Designing an antibody against a nucleotidyltransferase domain-containing protein

The starting design was an antibody Fv set against helix, strand and loop residues of a nucleotidyltransferase domain-containing protein from Ignavibacteriota. All structures and binding effects described here were inferred by computation, not observed.

Target: MVTEKEKILKFLNNNKLKLSQDFGVDKIGLFGSYLNNSQNENSDVDILIEVRKEFKKYNYYYELKKFLETNIDKEVDIVYKDAINPLINMEIQKDIVYV

Starting design: VH: EVQLVESGGGLIQPGGSLRLSCAASGLTLRSYYMSWVRQAPGKGLEWVSVILNPYITNYADSVKGRFTISRDNSKNTLYLQMNSLRAEDTAVYYCARNGGEKVSWGQGTLVTVSS VL: DIQMTQSPSSLSASVGDRVTITCQASQDNGQPANWYQQKPGKAPKLLIYDNNKLKTGVPSRFSGSGSGTDFTFTISSLQPEDIATYYCQQDEIPSMTFGQGTRLEIK

The predicted pose of the binder on its target:
């Protein structure tokens, strides 16, 4: 049986080149309820990214979010590691899987 | 057609609180970076706050600790909670969608802070 | 904290003139500039995004260029309806910055 976590991680891994080339993504990881299999019907997929600086603009955020949601068929929260409180990042790092 | 409609402005005394609302139609707020931008009478545009999702919110230094941005996706509405208001917060407040060519602005709501 | 400094703060020009407004960022954050037009009592309108891309429906007399910290906005042939205040702006997640504005008037 393939969990939602496994489907999402496989999609991200299979698309690493596109994510890097089209969206400047250097690192990408899954965290939150979809990582620990505690999601419900209202849960968003939580994804942490690190991007090259020229890709930290709002049009790329929109296009990346659209790409992920279309292909994962779920709502996605994109989190820029360098745009959050370091303490929040420390909590995320306790339970994250990078691809 | 995209519409962003601000409300909740008015006259308030220094130290008071107001909550601004921005109702969206023709777009789904959760898909975009949403911001508040203000303009004091006769002055330029000043960014106030941004929200991408529950993890990423940010504020201009002049309002940090006093203002809180939030979003209710079920109502497709953006909020700005403004506490400890000061005279220098007097401005027209715009809500805006950002994202390259997909920029949209509301008409603004006037907040006046005076004794 | 990036600051955007526009020049000039105001200018007057005649219909048909070429008008140039410049904007300087206090440091190079790798971001392009966007340019807005605002008429009295109205919300700002985006004209140019990503330095030199014209928003759909904006007349071709408007253009922009720039790189690094120096950005330029040009109206090739000023029209009466171009009376407005113009702002440069940069996005950088999780913030944004506007220039102080340039008032443009017809002589």
């Amino acid at each position: 049986m393939v969990t939602e976590k496994e489907k999402i991680l496989k999609f991200l891994n299979n698309n690493k080149l596109k994510l890097s080339q089209d969206f400047g993504v250097d690192k990408i990881g899954l965290f939150g309820s979809y990582l620990n299999n505690s999601q419900n019907e209202n849960s968003d997929v939580d994804i942490l990214i690190e991007v090259r600086k020229e890709f930290k603009k709002y049009n790329y955020y929109y296009e990346l979010k659209k790409f992920l949601e279309t292909n994962i068929d779920k709502e996605v929260d994109i989190v820029y590691k360098d745009a959050i409180n370091p303490l929040i990042n420390m909590e995320i790092q306790k339970d994250i899987v990078y691809v | 057609e995209v519409q962003l409609v601000e409300s909740g402005g008015g006259l308030i005394q220094p130290g008071g609180s107001l909550r601004l609302s921005c109702a969206a139609s023709g777009l789904t707020l959760r898909s975009y970076y949403m911001s508040w931008v203000r303009q004091a009478p006769g002055k330029g545009l000043e960014w106030v706050s941004v929200i991408l999702n529950p993890y990423i919110t940010n504020y201009a230094d002049s309002v940090k600790g006093r203002f809180t941005i939030s979003r209710d996706n079920s109502k497709n509405t953006l909020y700005l909670q403004m506490n400890s208001l000061r005279a220098e917060d007097t401005a027209v407040y715009y809500c805006a969608r950002n994202g390259g060519e997909k920029v949209s602005w509301g008409q603004g709501t006037l907040v006046t802070v005076s004794s | 904290d990036i600051q955007m400094t526009q020049s000039p703060s105001s200018l007057s020009a005649s219909v048909g003139d070429r008008v140039t407004i410049t904007c300087q960022a206090s440091q190079d954050n790798g971001q392009p500039a966007n340019w807005y037009q605002q008429k009295p009592g109205k919300a700002p309108k985006l004209l140019i995004y990503d330095n030199n891309k014209l928003k759909t429906g904006v007349p071709s007399r408007f253009s922009g260029s720039g790189s690094g910290t120096d950005f330029t906005f040009t109206i090739s042939s000023l029209q009466p309806e171009d009376i407005a205040t113009y702002y440069c702006q940069q996005d950088e997640i999780p913030s944004m910055t506007f220039g102080q504005g340039t008032r443009l008037e017809i002589k």

Numbering runs sequentially along each chain. Antibody residues are marked heavy or light, and all others belong to the target.

In CDR-H2, heavy L52, N53, Y55 and I56 lay along the target strand from D77 to Y80. Heavy Y32 and Y33 met the helix tyrosines Y62 and Y58, and heavy R30 formed a salt bridge with E75. The light chain covered the loop around K56 and K57. Each trial altered the best design so far, the incumbent.

In the first trial, light I93A seemed to diminish predicted affinity. The CDR-L3 isoleucine had touched K56, K57, Y58 and Y80 and hydrogen-bonded to K56 through its backbone. Alanine kept only the Y58 contact, suggesting that a larger side chain was needed to fill this space and seat the loop. The change was dropped.

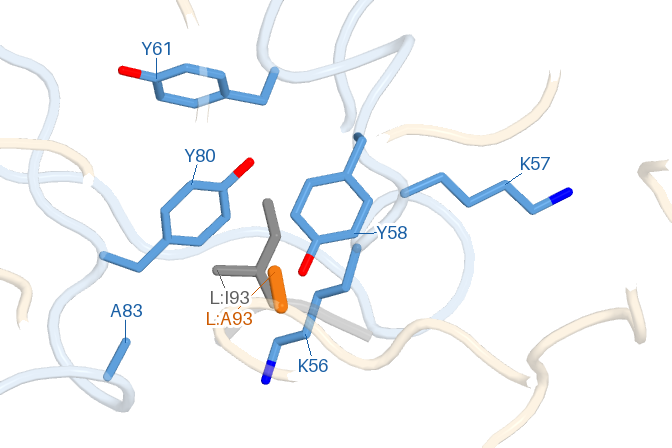
Light I93A beside target K56, K57, Y58 and Y80, with the old side chain gray, the new one orange and target residues blue. Dashes in these pictures mark polar contacts in a single prediction; the description keeps to bonds found in a majority of the models.

Set against the incumbent, the light P94L variant was predicted to bind more weakly. Leucine touched A83 as proline had, but heavy L52 lost Y80, heavy N53 lost D77, and the bonding around Y58 shifted. Removing the rigid ring may have disturbed the fit, though the local contacts did not explain the loss. Proline stayed.

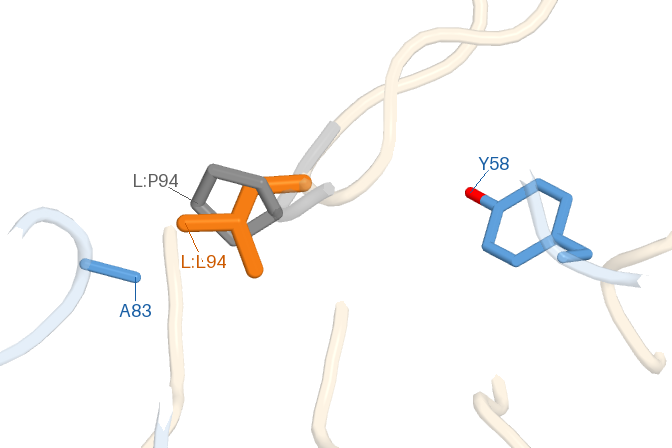
Light P94L near target Y58 and A83.

Introducing light D91S left the modelled grip on the target essentially unchanged. Serine lay against Y58 as aspartate had, so the charge appeared unnecessary, and the loss of heavy Y33's hydrogen bond to Y58 carried no evident cost. The incumbent stood.

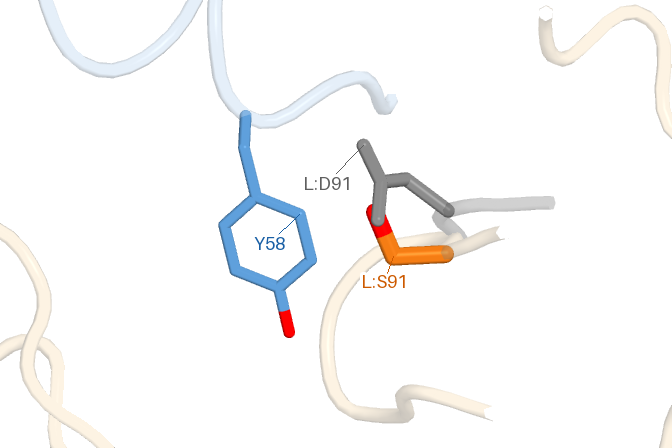
Light D91S beside target Y58.

With heavy Y32M, Y55I and G100F and light P94A together, the antibody was expected to bind more loosely. Heavy M32 scarcely reached Y62, and light A94 only grazed A83. Heavy I55 kept V79 and found I84, but gave up F31 and the tyrosine's hydrogen bond to D46. Heavy F100 added contacts with K57 and N59. The loss could not be assigned to any one change, and the set was discarded.

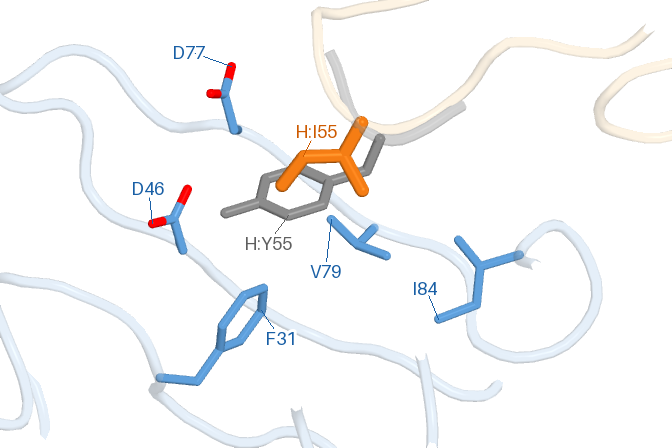
Heavy Y55I among target F31, D46, V79 and I84.

The combination of heavy Y55L, I56Q and N98P with light M96Q appeared to enhance computed affinity. Heavy L55 kept the nonpolar contacts with F31 and V79 without bonding to D46. Heavy Q56 left V79, reached I84 and hydrogen-bonded to the backbone of Y80, a natural partner for an amide. Heavy P98 and light Q96 both closed on Y58, which their predecessors had hardly or never steadily touched, and the proline's backbone bonded to Y62. The changes shared the credit, and together made the new incumbent.

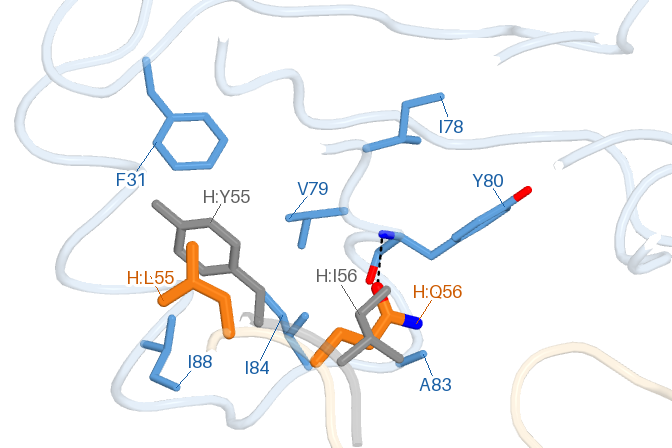
Heavy Y55L and I56Q near target F31, V79, Y80 and I84.

Compared with that design, the light Q31L variant was predicted to bind more tightly. In CDR-L1, glutamine had bonded to the backbone of K53 and touched K57. Leucine gave up the bond but rested against both E54 and K57. Charged residues have nonpolar stems, and covering those may have been worth more than an exposed hydrogen bond. The change was kept.

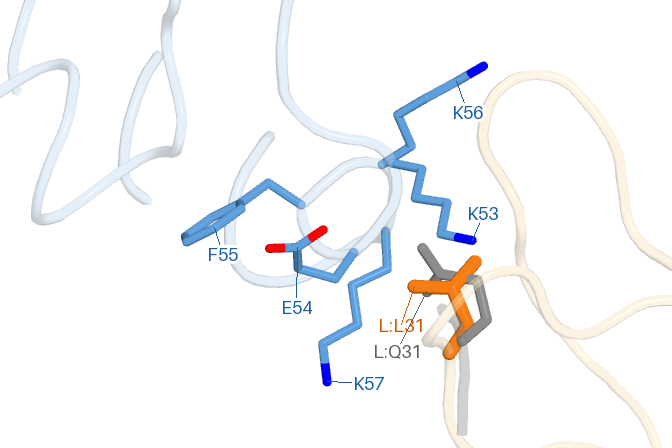
Light Q31L beside target K53, E54 and K57.

Adding heavy Y33A improved the modelled grip. The CDR-H1 tyrosine had lain against Y58 and Y61, whereas alanine touched Y58 and Y62. Heavy V50 now reached Y58 too, and heavy Q56 reached V79. Removing a bulky ring probably let the target's own tyrosines settle closer to the antibody. This variant became the incumbent.

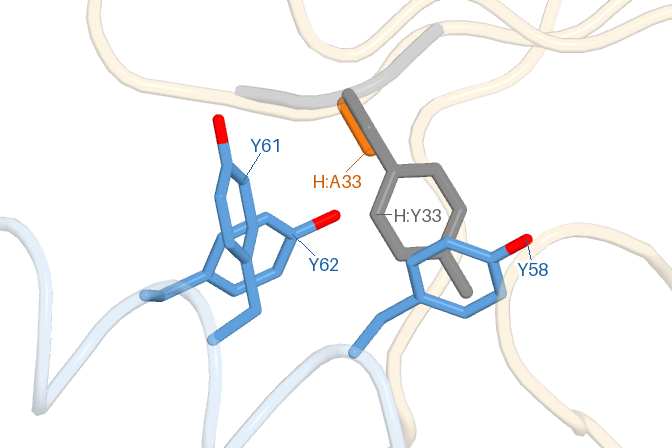
Heavy Y33A facing target Y58, Y61 and Y62.

As for light L31I, it was expected to bind much like the incumbent. Isoleucine made the same contacts with E54 and K57, so the branching of the side chain seemed to matter little. Leucine stayed.

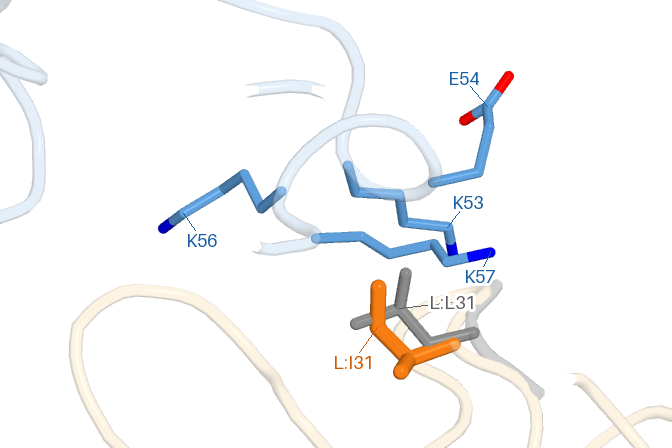
Light L31I beside target E54 and K57.

Light L31F seemed to leave predicted affinity intact. The ring kept K57 and exchanged E54 for K53 and K56, while backbone bonds from light D28 to K53 and light S95 to Y58 disappeared. The site apparently accepted a larger hydrophobic group without rewarding it, and the incumbent stood.

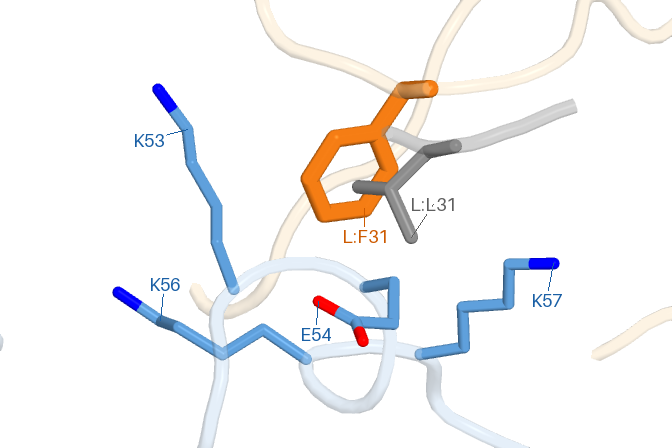
Light L31F among target K53, E54, K56 and K57.

Against the incumbent, a variant carrying heavy N53F and P98I with light D91Y and P94M was predicted to bind far more weakly. Heavy F53 lay across D77, I78 and V79 but could not make asparagine's hydrogen bond to the I78 backbone. Nearby, heavy L55 lost F31 and V79, and heavy L52 lost its bond to Y61. The other replacements kept their partners, Y58 and Y62 for heavy I98, Y58 for light Y91 and A83 for light M94. A displaced CDR-H2 was a plausible cause, although no change was isolated. The set was dropped.

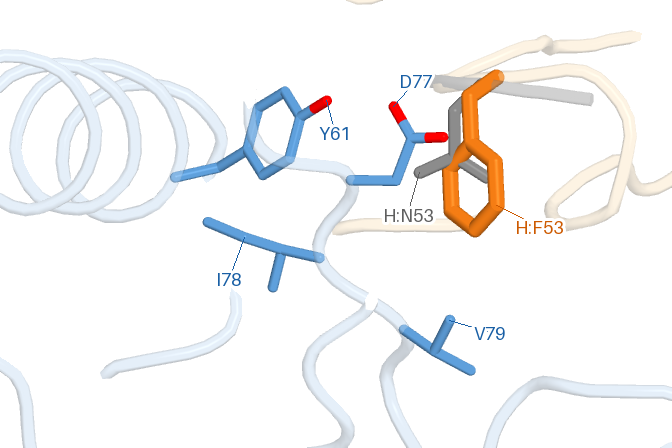
Heavy N53F beside target D77, I78 and V79.

Bringing in light D28N, N29E, L31R and D91L left the modelled grip about the same. Light N28 lost the backbone bond to K53, and light R31 found no lasting partner, while light L91 still touched Y58. New salt bridges joined light E29 to K53 and light E92 to K56. Gains may have offset losses along this lysine-rich loop, and nothing was carried forward.

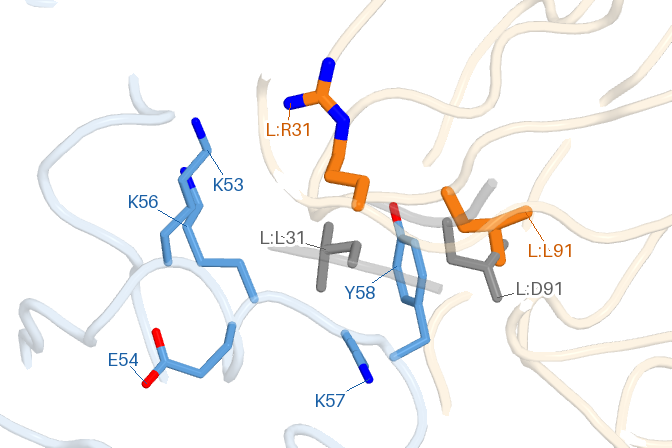
Light L31R and D91L near target K53, E54, K57 and Y58.

With heavy P54V, L55I and Q56T and light P94R, expected binding matched the incumbent's. Heavy V54 lost proline's faint contact with D77, and heavy I55 kept V79 while trading F31 for I84 and I88. Heavy T56 touched only A83, giving up glutamine's bonds to the Y80 and A83 backbones. Light R94 still met A83. Neither that glutamine nor the light-chain proline was therefore indispensable in this setting, but the incumbent stayed.

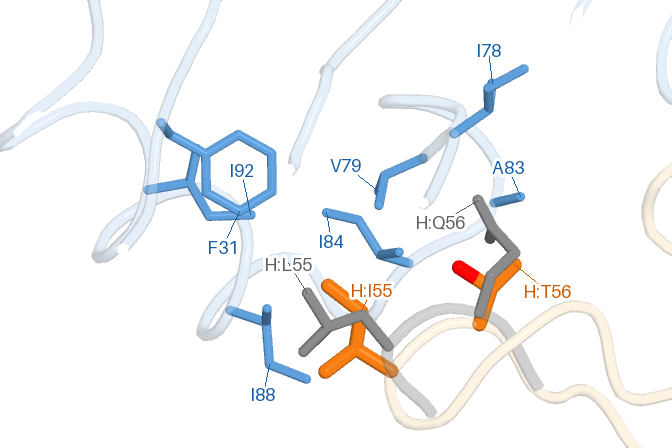
Heavy Q56T and L55I near target F31, V79, A83, I84 and I88.

Light I93F appeared to preserve computed affinity. Phenylalanine covered K56, K57, Y58, Y61 and Y80, as the incumbent's isoleucine did, though without the backbone bonds to K56. Taken with the alanine result, this suggested that nonpolar bulk mattered more than exact shape. Isoleucine was retained.

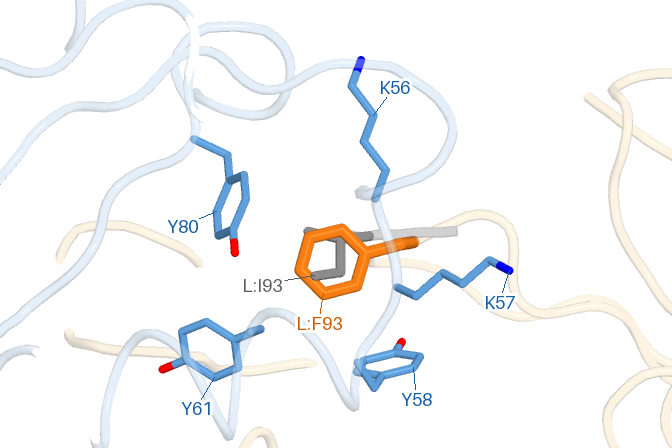
Light I93F among target K56, K57, Y58, Y61 and Y80.

The heavy R30N variant and the incumbent were predicted to bind about equally. Arginine had formed salt bridges with D44, E75 and D77, but also sat near the positive K65. Asparagine simply hydrogen-bonded to E75. Relief of that repulsion may have balanced the lost attraction, and arginine stayed.

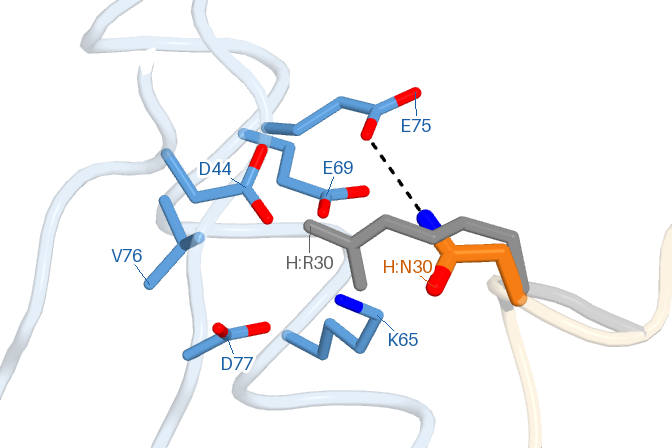
Heavy R30N near target D44, K65, E75 and D77.

Introducing heavy L52G, R97F and G99Q with light N29D loosened the modelled grip. Heavy G52 kept the backbone bond to Y61 but had no side chain to lay against Y61 and Y80. Heavy F97 lost arginine's marginal contact with Y62, and heavy Q99 traded a backbone bond to N59 for contact with Y62. Light D29 gained a salt bridge with K53 and a backbone bond with E54. The gap left by leucine may have contributed, but it was not tested alone. The set was rejected.

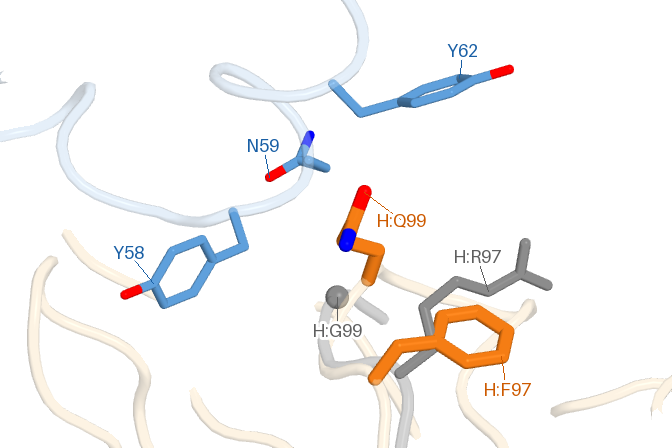
Heavy G99Q and R97F near target Y58, N59 and Y62.

With light D28A, the antibody was expected to bind just as the incumbent did. The bond to K53 came from the antibody's backbone and survived, so the acidic side chain seemed dispensable. The change was not adopted.

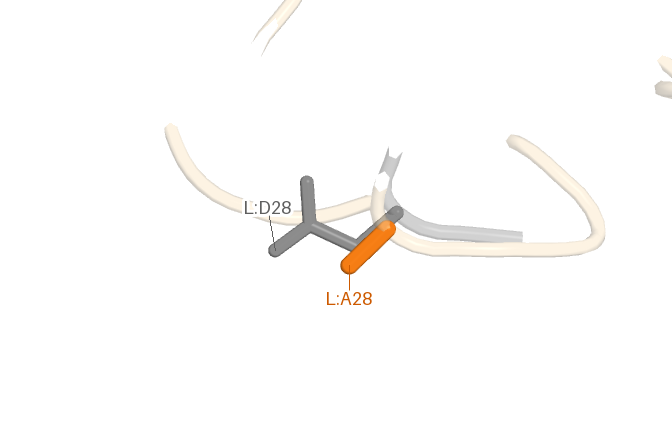
Light D28A, with no target residue close enough to be drawn.

The best design overall was thus the one completed by heavy Y33A, which also carried heavy Y55L, I56Q and N98P and light Q31L and M96Q. It was predicted to bind far better than the starting design, with a confidently modelled interface.

Final design: VH: EVQLVESGGGLIQPGGSLRLSCAASGLTLRSYAMSWVRQAPGKGLEWVSVILNPLQTNYADSVKGRFTISRDNSKNTLYLQMNSLRAEDTAVYYCARPGGEKVSWGQGTLVTVSS VL: DIQMTQSPSSLSASVGDRVTITCQASQDNGLPANWYQQKPGKAPKLLIYDNNKLKTGVPSRFSGSGSGTDFTFTISSLQPEDIATYYCQQDEIPSQTFGQGTRLEIK

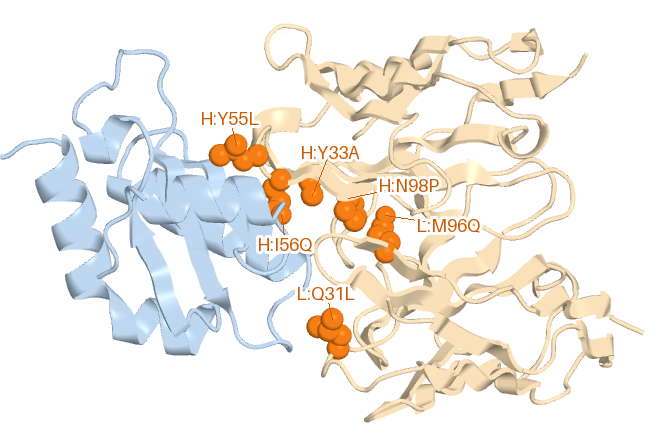
The final complex, with the target pale blue, the antibody pale orange and side chains that differ from the start as orange spheres.

The predictions favored a close fit around the target's Y58, Y61, Y62 and Y80, with a small side chain at heavy 33 and a large hydrophobic one at light 93. At light 31 they favored leucine, isoleucine or phenylalanine beside K57. Along the strand, the preferred arrangement had heavy L52 against Y61 and Y80, heavy N53 bonding to the I78 backbone, and an aliphatic heavy 55 over V79, with heavy Q56 beside it and heavy P98 against Y58. These last preferences rested only on grouped changes.

Charge at heavy 30, light 28 and light 91 appeared optional. The predictions argued against shrinking light 93 to alanine, putting leucine at light 94 or keeping tyrosine at heavy 33 and, less certainly, against stripping the side chain from heavy 52 or placing a ring at heavy 53.